Side-chain changes in a nanobody against a HIT domain-containing protein

The target, a HIT domain-containing protein from the Terrabacteria group: MPDECSLCHPDLAPKLMTSEAWMLILNHNQNLLGKCFLALNRHLEAVTALTTEEWLDLQVHLRRATDMLISAFQPDHFNYAFLQNQDRHVHLHIMPRYAAPRTFGGSTFIDPDYPSHYAVPAPVHRLPTGQFAALAGYLQQRLQ

The starting nanobody: EVQLVESGGGLVQAGGSLRLSCVASGITLSDDVLAWYRQPPGNERDWVATIDKDETFYADSVKGRFTVSRDNAKNTLYLQMNSLEPEDTATYYCWDFNKKIWGQGTLVTVSS

Folding the sequences together gives this model.
């Protein structure tokens, strides 16, 4: 139901980036440092129903998001996935992968399963609100 | 009504200083995570600084020049801006992460 879809009615919180068709949103669970997703600006549940224009806009902005994460943390690999198991609204997960630990804001981040499949279910690593906000701001500065 | 109201903007020469204030009404800011953002002309709103209790965080472009602080007795968030540069020209907004509200903005113009 569109009225109950959180991605149709995102709160007023700052996004990392918005485009004509997509919003780049930092994931609240930072088990993988910089994990974020691109959510479609309209409610659509089938990836195969994206328009040509939406696909082209995704190409541009996925590159921008990836370059942002490279500039920020130099991940060793990326996993990209449309999953939509709980939120059916089209969104593309961007999961940076790390062979060695990274630090941000006094916290240490590890990817214990690298180079294997990321953990399912994801372990929970929620940052305090101030650190999460700082991470989002740090990433936003690295968007070109 | 619940509002955040910024003030202290204006025209200043490069190298000068300004202090911005963000006063809350209808809510208490004292435990909230608060931030300053700015929107340069023709651009998106960029993060400037965040304060969370005793911790402060700054964008690279303002670190060392800007200081975020709060005064709980006055229910006010501050941004002290020193060594201002023309690139600091923007409308400055305060944001409350807990209550998810923006202020109306205050314009800062830094002339060369």
């Amino acid at each position: 139901m569109p009225d109950e879809c959180s991605l149709c009615h995102p709160d007023l919180a700052p996004k990392l980036m918005t485009s004509e068709a997509w919003m780049l949103i930092l994931n609240h669970n930072q088990n993988l440092l910089g994990k974020c997703f691109l959510a479609l600006n309209r409610h659509l549940e089938a990836v195969t129903a994206l328009t040509t224009e939406e696909w082209l806009d995704l190409q541009v902005h996925l590159r921008r998001a990836t370059d942002m994460l490279i500039s920020a943390f130099q991940p060793d690999h990326f996993n990209y996935a449309f999953l939509q198991n709980q939120d059916r609204h089209v969104h593309l997960h961007i999961m940076p992968r790390y062979a060695a630990p990274r630090t941000f804001g006094g916290s240490t981040f590890i990817d214990p399963d690298y180079p294997s499949h990321y953990a399912v279910p994801a372990p929970v690593h929620r940052l305090p609100t101030g650190q999460f906000a700082a991470l989002a701001g740090y990433l936003q500065q690295r968007l070109q | 009504e619940v509002q955040l109201v910024e003030s202290g903007g204006g025209l200043v020469q490069a190298g000068g200083s300004l202090r911005l204030s963000c006063v809350a009404s209808g809510i208490t800011l004292s435990d909230d995570v608060l931030a300053w953002y700015r929107q340069p002309p023709g651009n998106e709103r960029d993060w400037v600084a965040t304060i969370d209790k005793d911790e402060t965080f700054y964008a690279d472009s303002v670190k060392g020049r800007f200081t975020v602080s709060r005064d709980n007795a006055k229910n006010t968030l501050y941004l002290q801006m020193n060594s201002l540069e023309p690139e600091d020209t923007a409308t400055y907004y305060c944001w409350d992460f807990n209550k998810k509200i923006w202020g109306q903005g205050t314009l800062v113009t830094v002339s060369s």

The site combines a target loop, Asp11 to Pro14, with a helical stretch, Thr129 to Arg142. The nanobody meets the loop with Tyr37, Trp95, Lys100 and Trp102, and the helix with residues including Val33, Trp47, Asp52, Phe57 and Phe97. Numbering is sequential along each chain, with no antibody scheme. Every structure and binding effect here is a computed prediction, and none is measured.

1. The V33E mutant should bind the target far less avidly than the running best, here the starting design. Val33 in CDR1 rests against target Thr129, whereas with glutamate no reliable binding pose emerges. Putting a charge into a close nonpolar contact probably costs too much lost hydration.

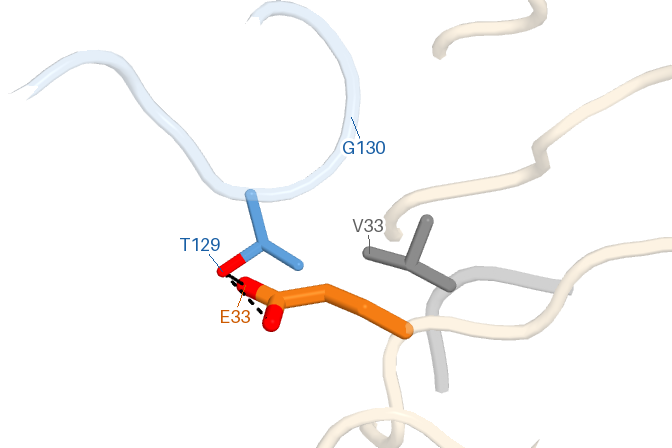
V33E near target Thr129 and Gly130, with the old side chain gray, the new one orange and target residues blue. Dashes in these pictures mark polar contacts in a single prediction; a bond that most other predictions lack is treated as absent in the text.

2. In the V33L plus W95L variant, the predicted bond with the target is much weaker than in the running best. Val33 touches target Thr129, and Trp95 in CDR3 lies across target Leu12, Ala13 and Pro14. The variant has no trustworthy placement. Leucine might crowd position 33 or underfill position 95, but the effects cannot be separated.

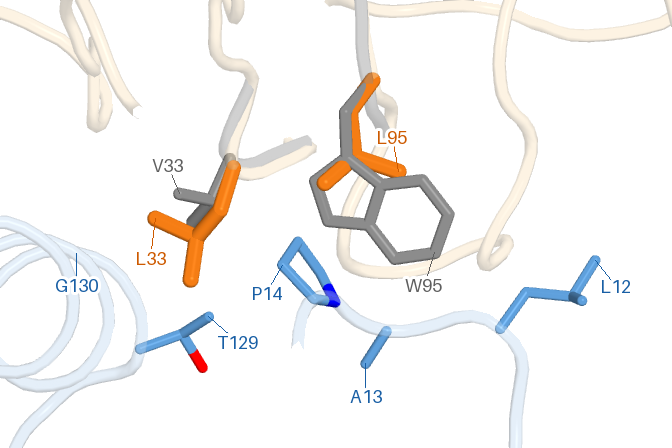
V33L and W95L laid onto the earlier pose, with target Leu12, Ala13, Pro14, Thr129 and Gly130.

3. For F97L, the computed call is much worse. Phe97 in CDR3 sits against target Thr129 and Ala133, and the leucine version finds no dependable pose. Leucine is also hydrophobic, so the ring's size and flat face seem to be what matters.

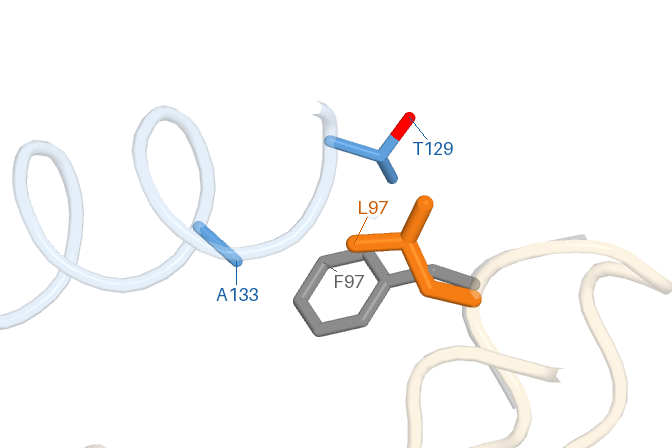
F97L beside target Thr129 and Ala133.

4. With D52N, modelled binding deteriorates relative to the running best. Asp52 in CDR2 touches target Gly130 and hydrogen-bonds to its backbone. With asparagine, the binding arrangement becomes uncertain. The shapes are similar, so the charged carboxylate may simply be the better acceptor for a backbone NH.

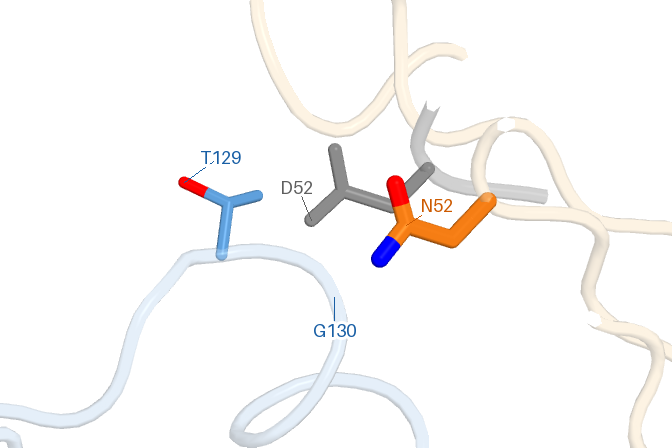
D52N beside target Thr129 and Gly130.

5. As a variant of the running best, V33A plus F97W is predicted to be a stronger binder. Ala33 gives up valine's contact with target Thr129 and only grazes Gly130 and Ala133. Where Phe97 met target Thr129 and Ala133, Trp97 reaches Pro14, Phe132, Ala133 and Ala136, bridging loop and helix.

The pose shifts: binder Trp47 and Asn98 settle against target Gln140 and Thr129 respectively, while Arg45, Trp47 and Asp52 lose hydrogen bonds. The larger ring is a plausible source of the gain, though this pair cannot establish that. Both changes carry forward.

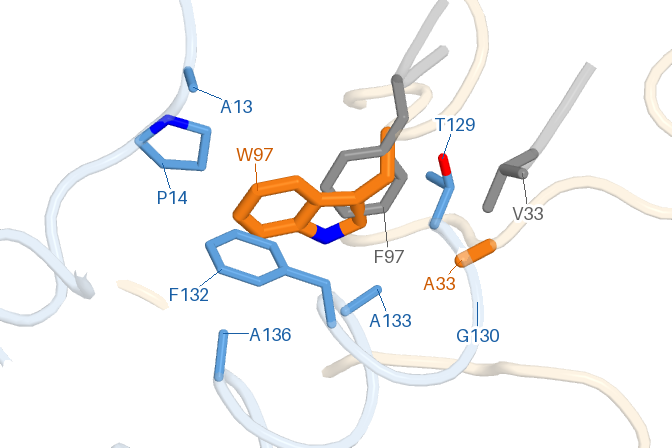
V33A and F97W with target Pro14, Thr129, Gly130, Phe132, Ala133 and Ala136.

6. The expected affinity of the A33E variant, set against the running best, comes out far behind. Ala33 only brushes target Gly130 and Ala133, yet glutamate again leaves no convincing pose. Even a lightly used position can apparently lack the room, or a partner, for a long charged side chain.

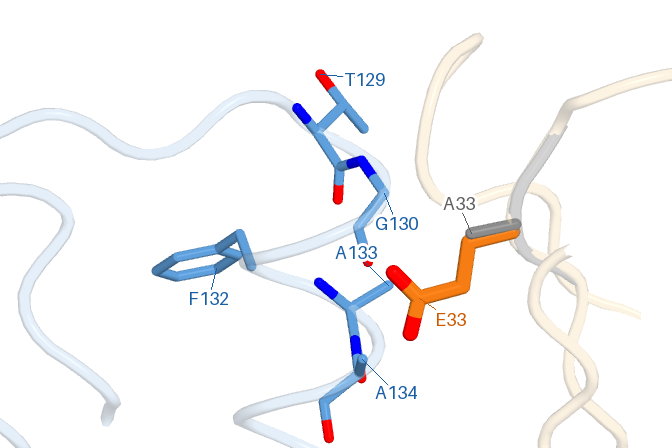
A33E laid onto the earlier pose, with target Thr129, Gly130, Phe132, Ala133 and Ala134.

7. The W95P mutant should bind much less avidly than the running best. Trp95 covers target Leu12, Ala13 and Pro14, and with proline the complex cannot be placed reliably. Proline removes the broad ring along with a backbone NH, so it may harm both the contact and the shape of CDR3.

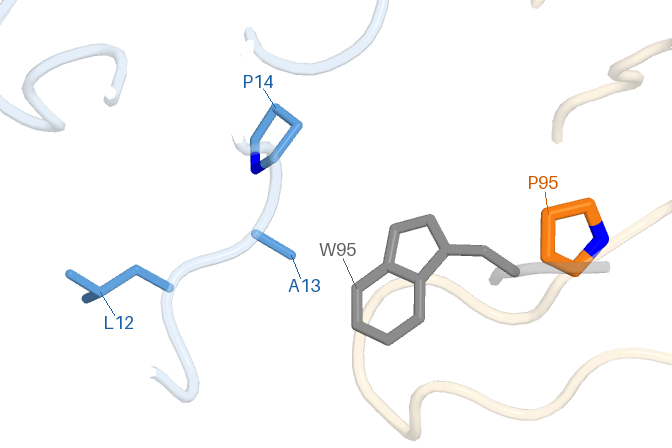
W95P facing target Leu12, Ala13 and Pro14.

8. In the T50A plus K100Y variant, the modelled bond is weaker than in the running best. Thr50 in CDR2 skims target Ala133, while Ala50 makes no lasting contact. Lys100 in CDR3 just reaches target Leu12 in this pose, while Tyr100 leans on Asp11 and Ala13.

Binder Arg45 and Trp47 regain backbone hydrogen bonds to target Gln140 and Ala33 meets Thr129, but the packing of Trp47 and Asn98 against those target residues goes. These mixed contacts do not explain the decline, and neither change can be blamed alone.

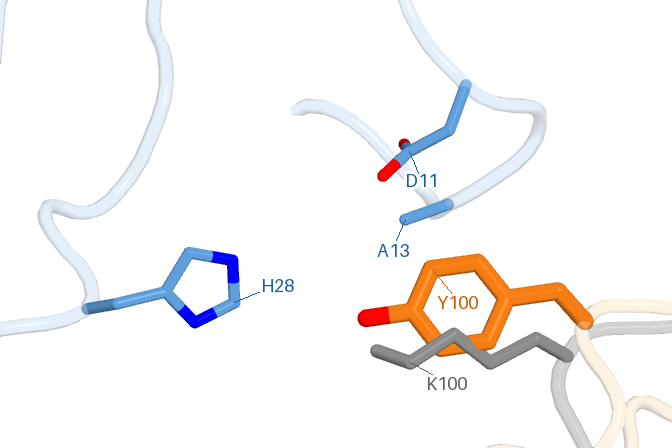
K100Y with target Asp11, Ala13 and His28.

9. For F57L, the computed call is no real difference. Phe57 in CDR2 lies along target Ala134, Gly137 and Tyr138, and leucine keeps Ala134 and Gly137. A smaller hydrophobic side chain seems sufficient here, and the Tyr138 contact dispensable. The running best retains Phe57.

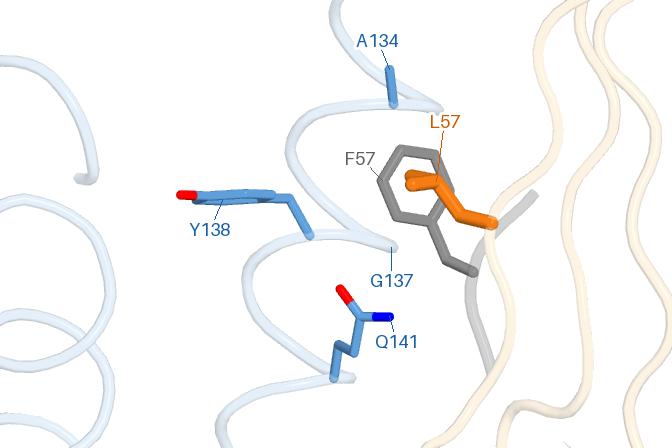
F57L with target Ala134, Gly137, Tyr138 and Gln141.

10. With A59R, predicted binding improves greatly over the running best. Ala59 in CDR2 has no consistent target contact, whereas arginine hydrogen-bonds to target Gln140 and lies against Gln141. Its length and donor-rich tip likely suit these polar amides. Elsewhere, binder Ala33 meets target Thr129, and framework Glu44 hydrogen-bonds to the side chain and backbone of target Thr18, so some benefit may be indirect. Arg59 carries forward.

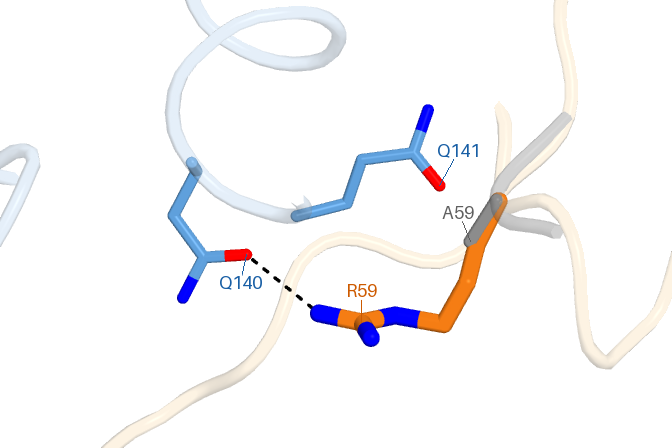
A59R with target Gln140 and Gln141, the old binder laid onto the new pose.

11. As a variant of the running best, W97M is expected to be a far weaker binder. Methionine touches target Thr129 and Ala133, abandoning tryptophan's hold on Pro14, Phe132 and Ala136. Polar contacts of the starting design return at binder Arg45, Asp52 and Asp60, while Glu44 loses packing on target Thr18, and Asp46 and Trp47 lose contacts with Gln140. This single change suggests that the wide, rigid ring holds the pose by spanning loop and helix.

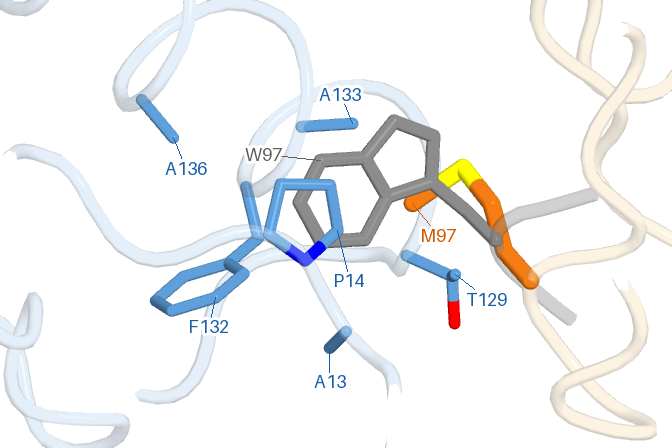
W97M with target Pro14, Thr129, Phe132, Ala133 and Ala136.

12. The modelled affinity of the F57Y plus W97F variant comes out far behind the running best. Tyr57 adds target Gly130 to the Ala134 contact of Phe57. Phe97, like methionine, retreats to target Thr129 and Ala133. The same starting polar contacts return, while binder Asp46 and Arg59 lose their hydrogen bonds to target Gln140. The resemblance to W97M points toward position 97, although Tyr57 may contribute.

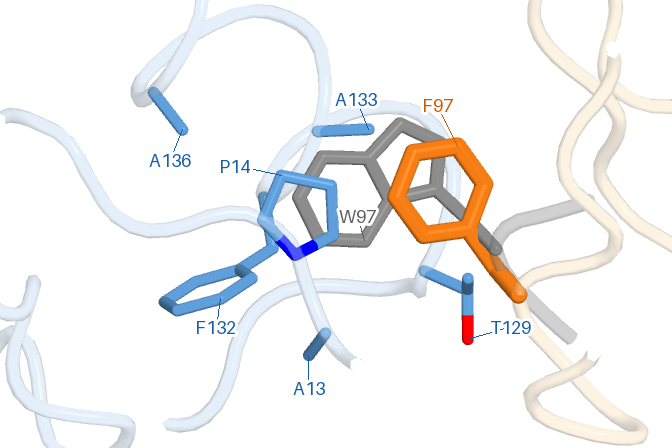
W97F with target Pro14, Thr129, Phe132, Ala133 and Ala136.

13. The Y58F mutant should bind about as well as the running best. Either ring at this CDR2 position only grazes target Gln141, so the hydroxyl appears to add little. Binder Asp60 gains a salt bridge to target Arg142 and Trp47 loses packing on Gln140, with no clear net effect. Tyr58 stays.

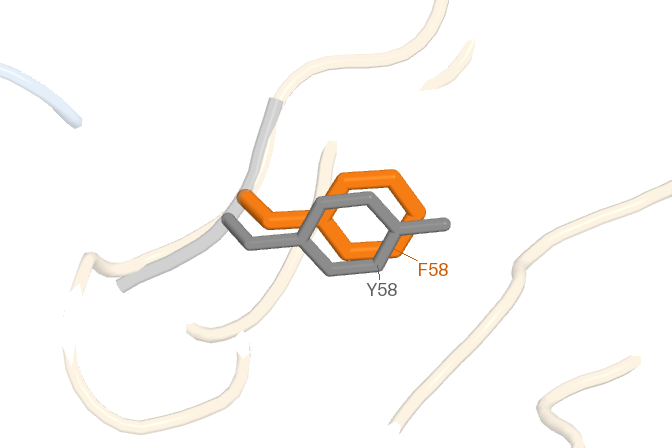
Y58F, with no target residue close enough to be drawn.

14. In the K100E variant, the predicted bond is about as strong as in the running best. Lys100 now forms a salt bridge with target Asp11, and glutamate puts a like charge there instead. The contacts alone would suggest a penalty; perhaps water screens the pair, or the side chains move apart easily. Lys100 stays.

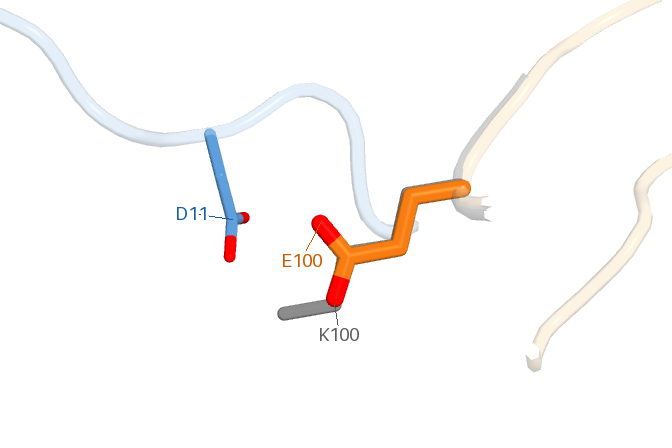
K100E beside target Asp11.

15. For A33V, the computed call is better. Ala33 touches target Thr129, and valine extends that contact to Gly130, although binder Trp47 loses packing on Gln140. A compact branched side chain probably fills this space more fully. Valine is kept, restoring the starting residue, which suggests that F97W supplied the gain in variant 5.

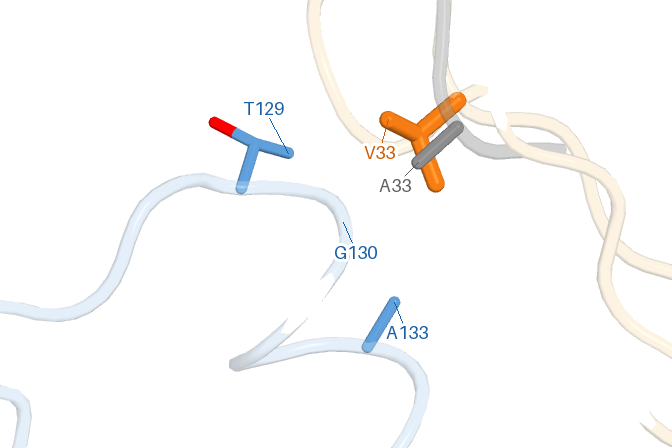
A33V with target Thr129, Gly130 and Ala133.

The best design overall differs from the start by A59R and F97W and is predicted to bind far better, with a confidently modelled interface: EVQLVESGGGLVQAGGSLRLSCVASGITLSDDVLAWYRQPPGNERDWVATIDKDETFYRDSVKGRFTVSRDNAKNTLYLQMNSLEPEDTATYYCWDWNKKIWGQGTLVTVSS

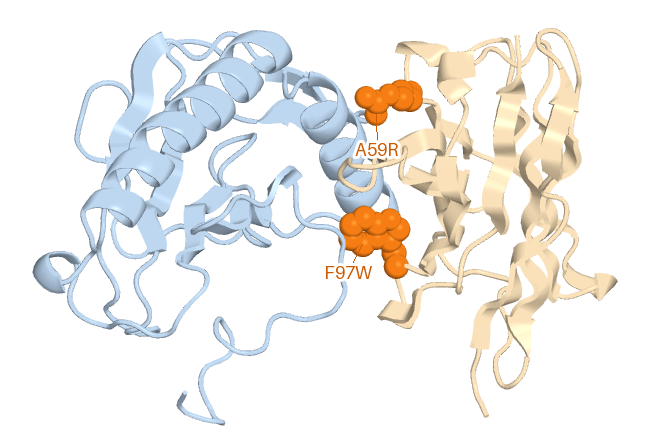
The whole final complex, with the target pale blue, the binder pale orange and side chains that differ from the start as orange spheres.

The predictions favor a binder that holds the target's loop and helix together. They want tryptophan at binder position 97, spanning target Pro14, Phe132, Ala133 and Ala136, and Trp95 over target Leu12 to Pro14. At position 59 they favor arginine's long, hydrogen-bonding reach toward target Gln140 and Gln141. Near target Thr129 and Gly130, they prefer compact, nonpolar valine at 33 and aspartate at 52. Framework Tyr37, Glu44, Asp46, Trp47, Asp60 and Trp102 also contact the target, but their substitution is untested.

There is latitude for leucine at 57, phenylalanine at 58 and even a charge reversal at 100, so a modelled salt bridge need not be essential. The choices to avoid, on these predictions, are glutamate at 33, asparagine at 52, proline at 95 and smaller side chains at 97.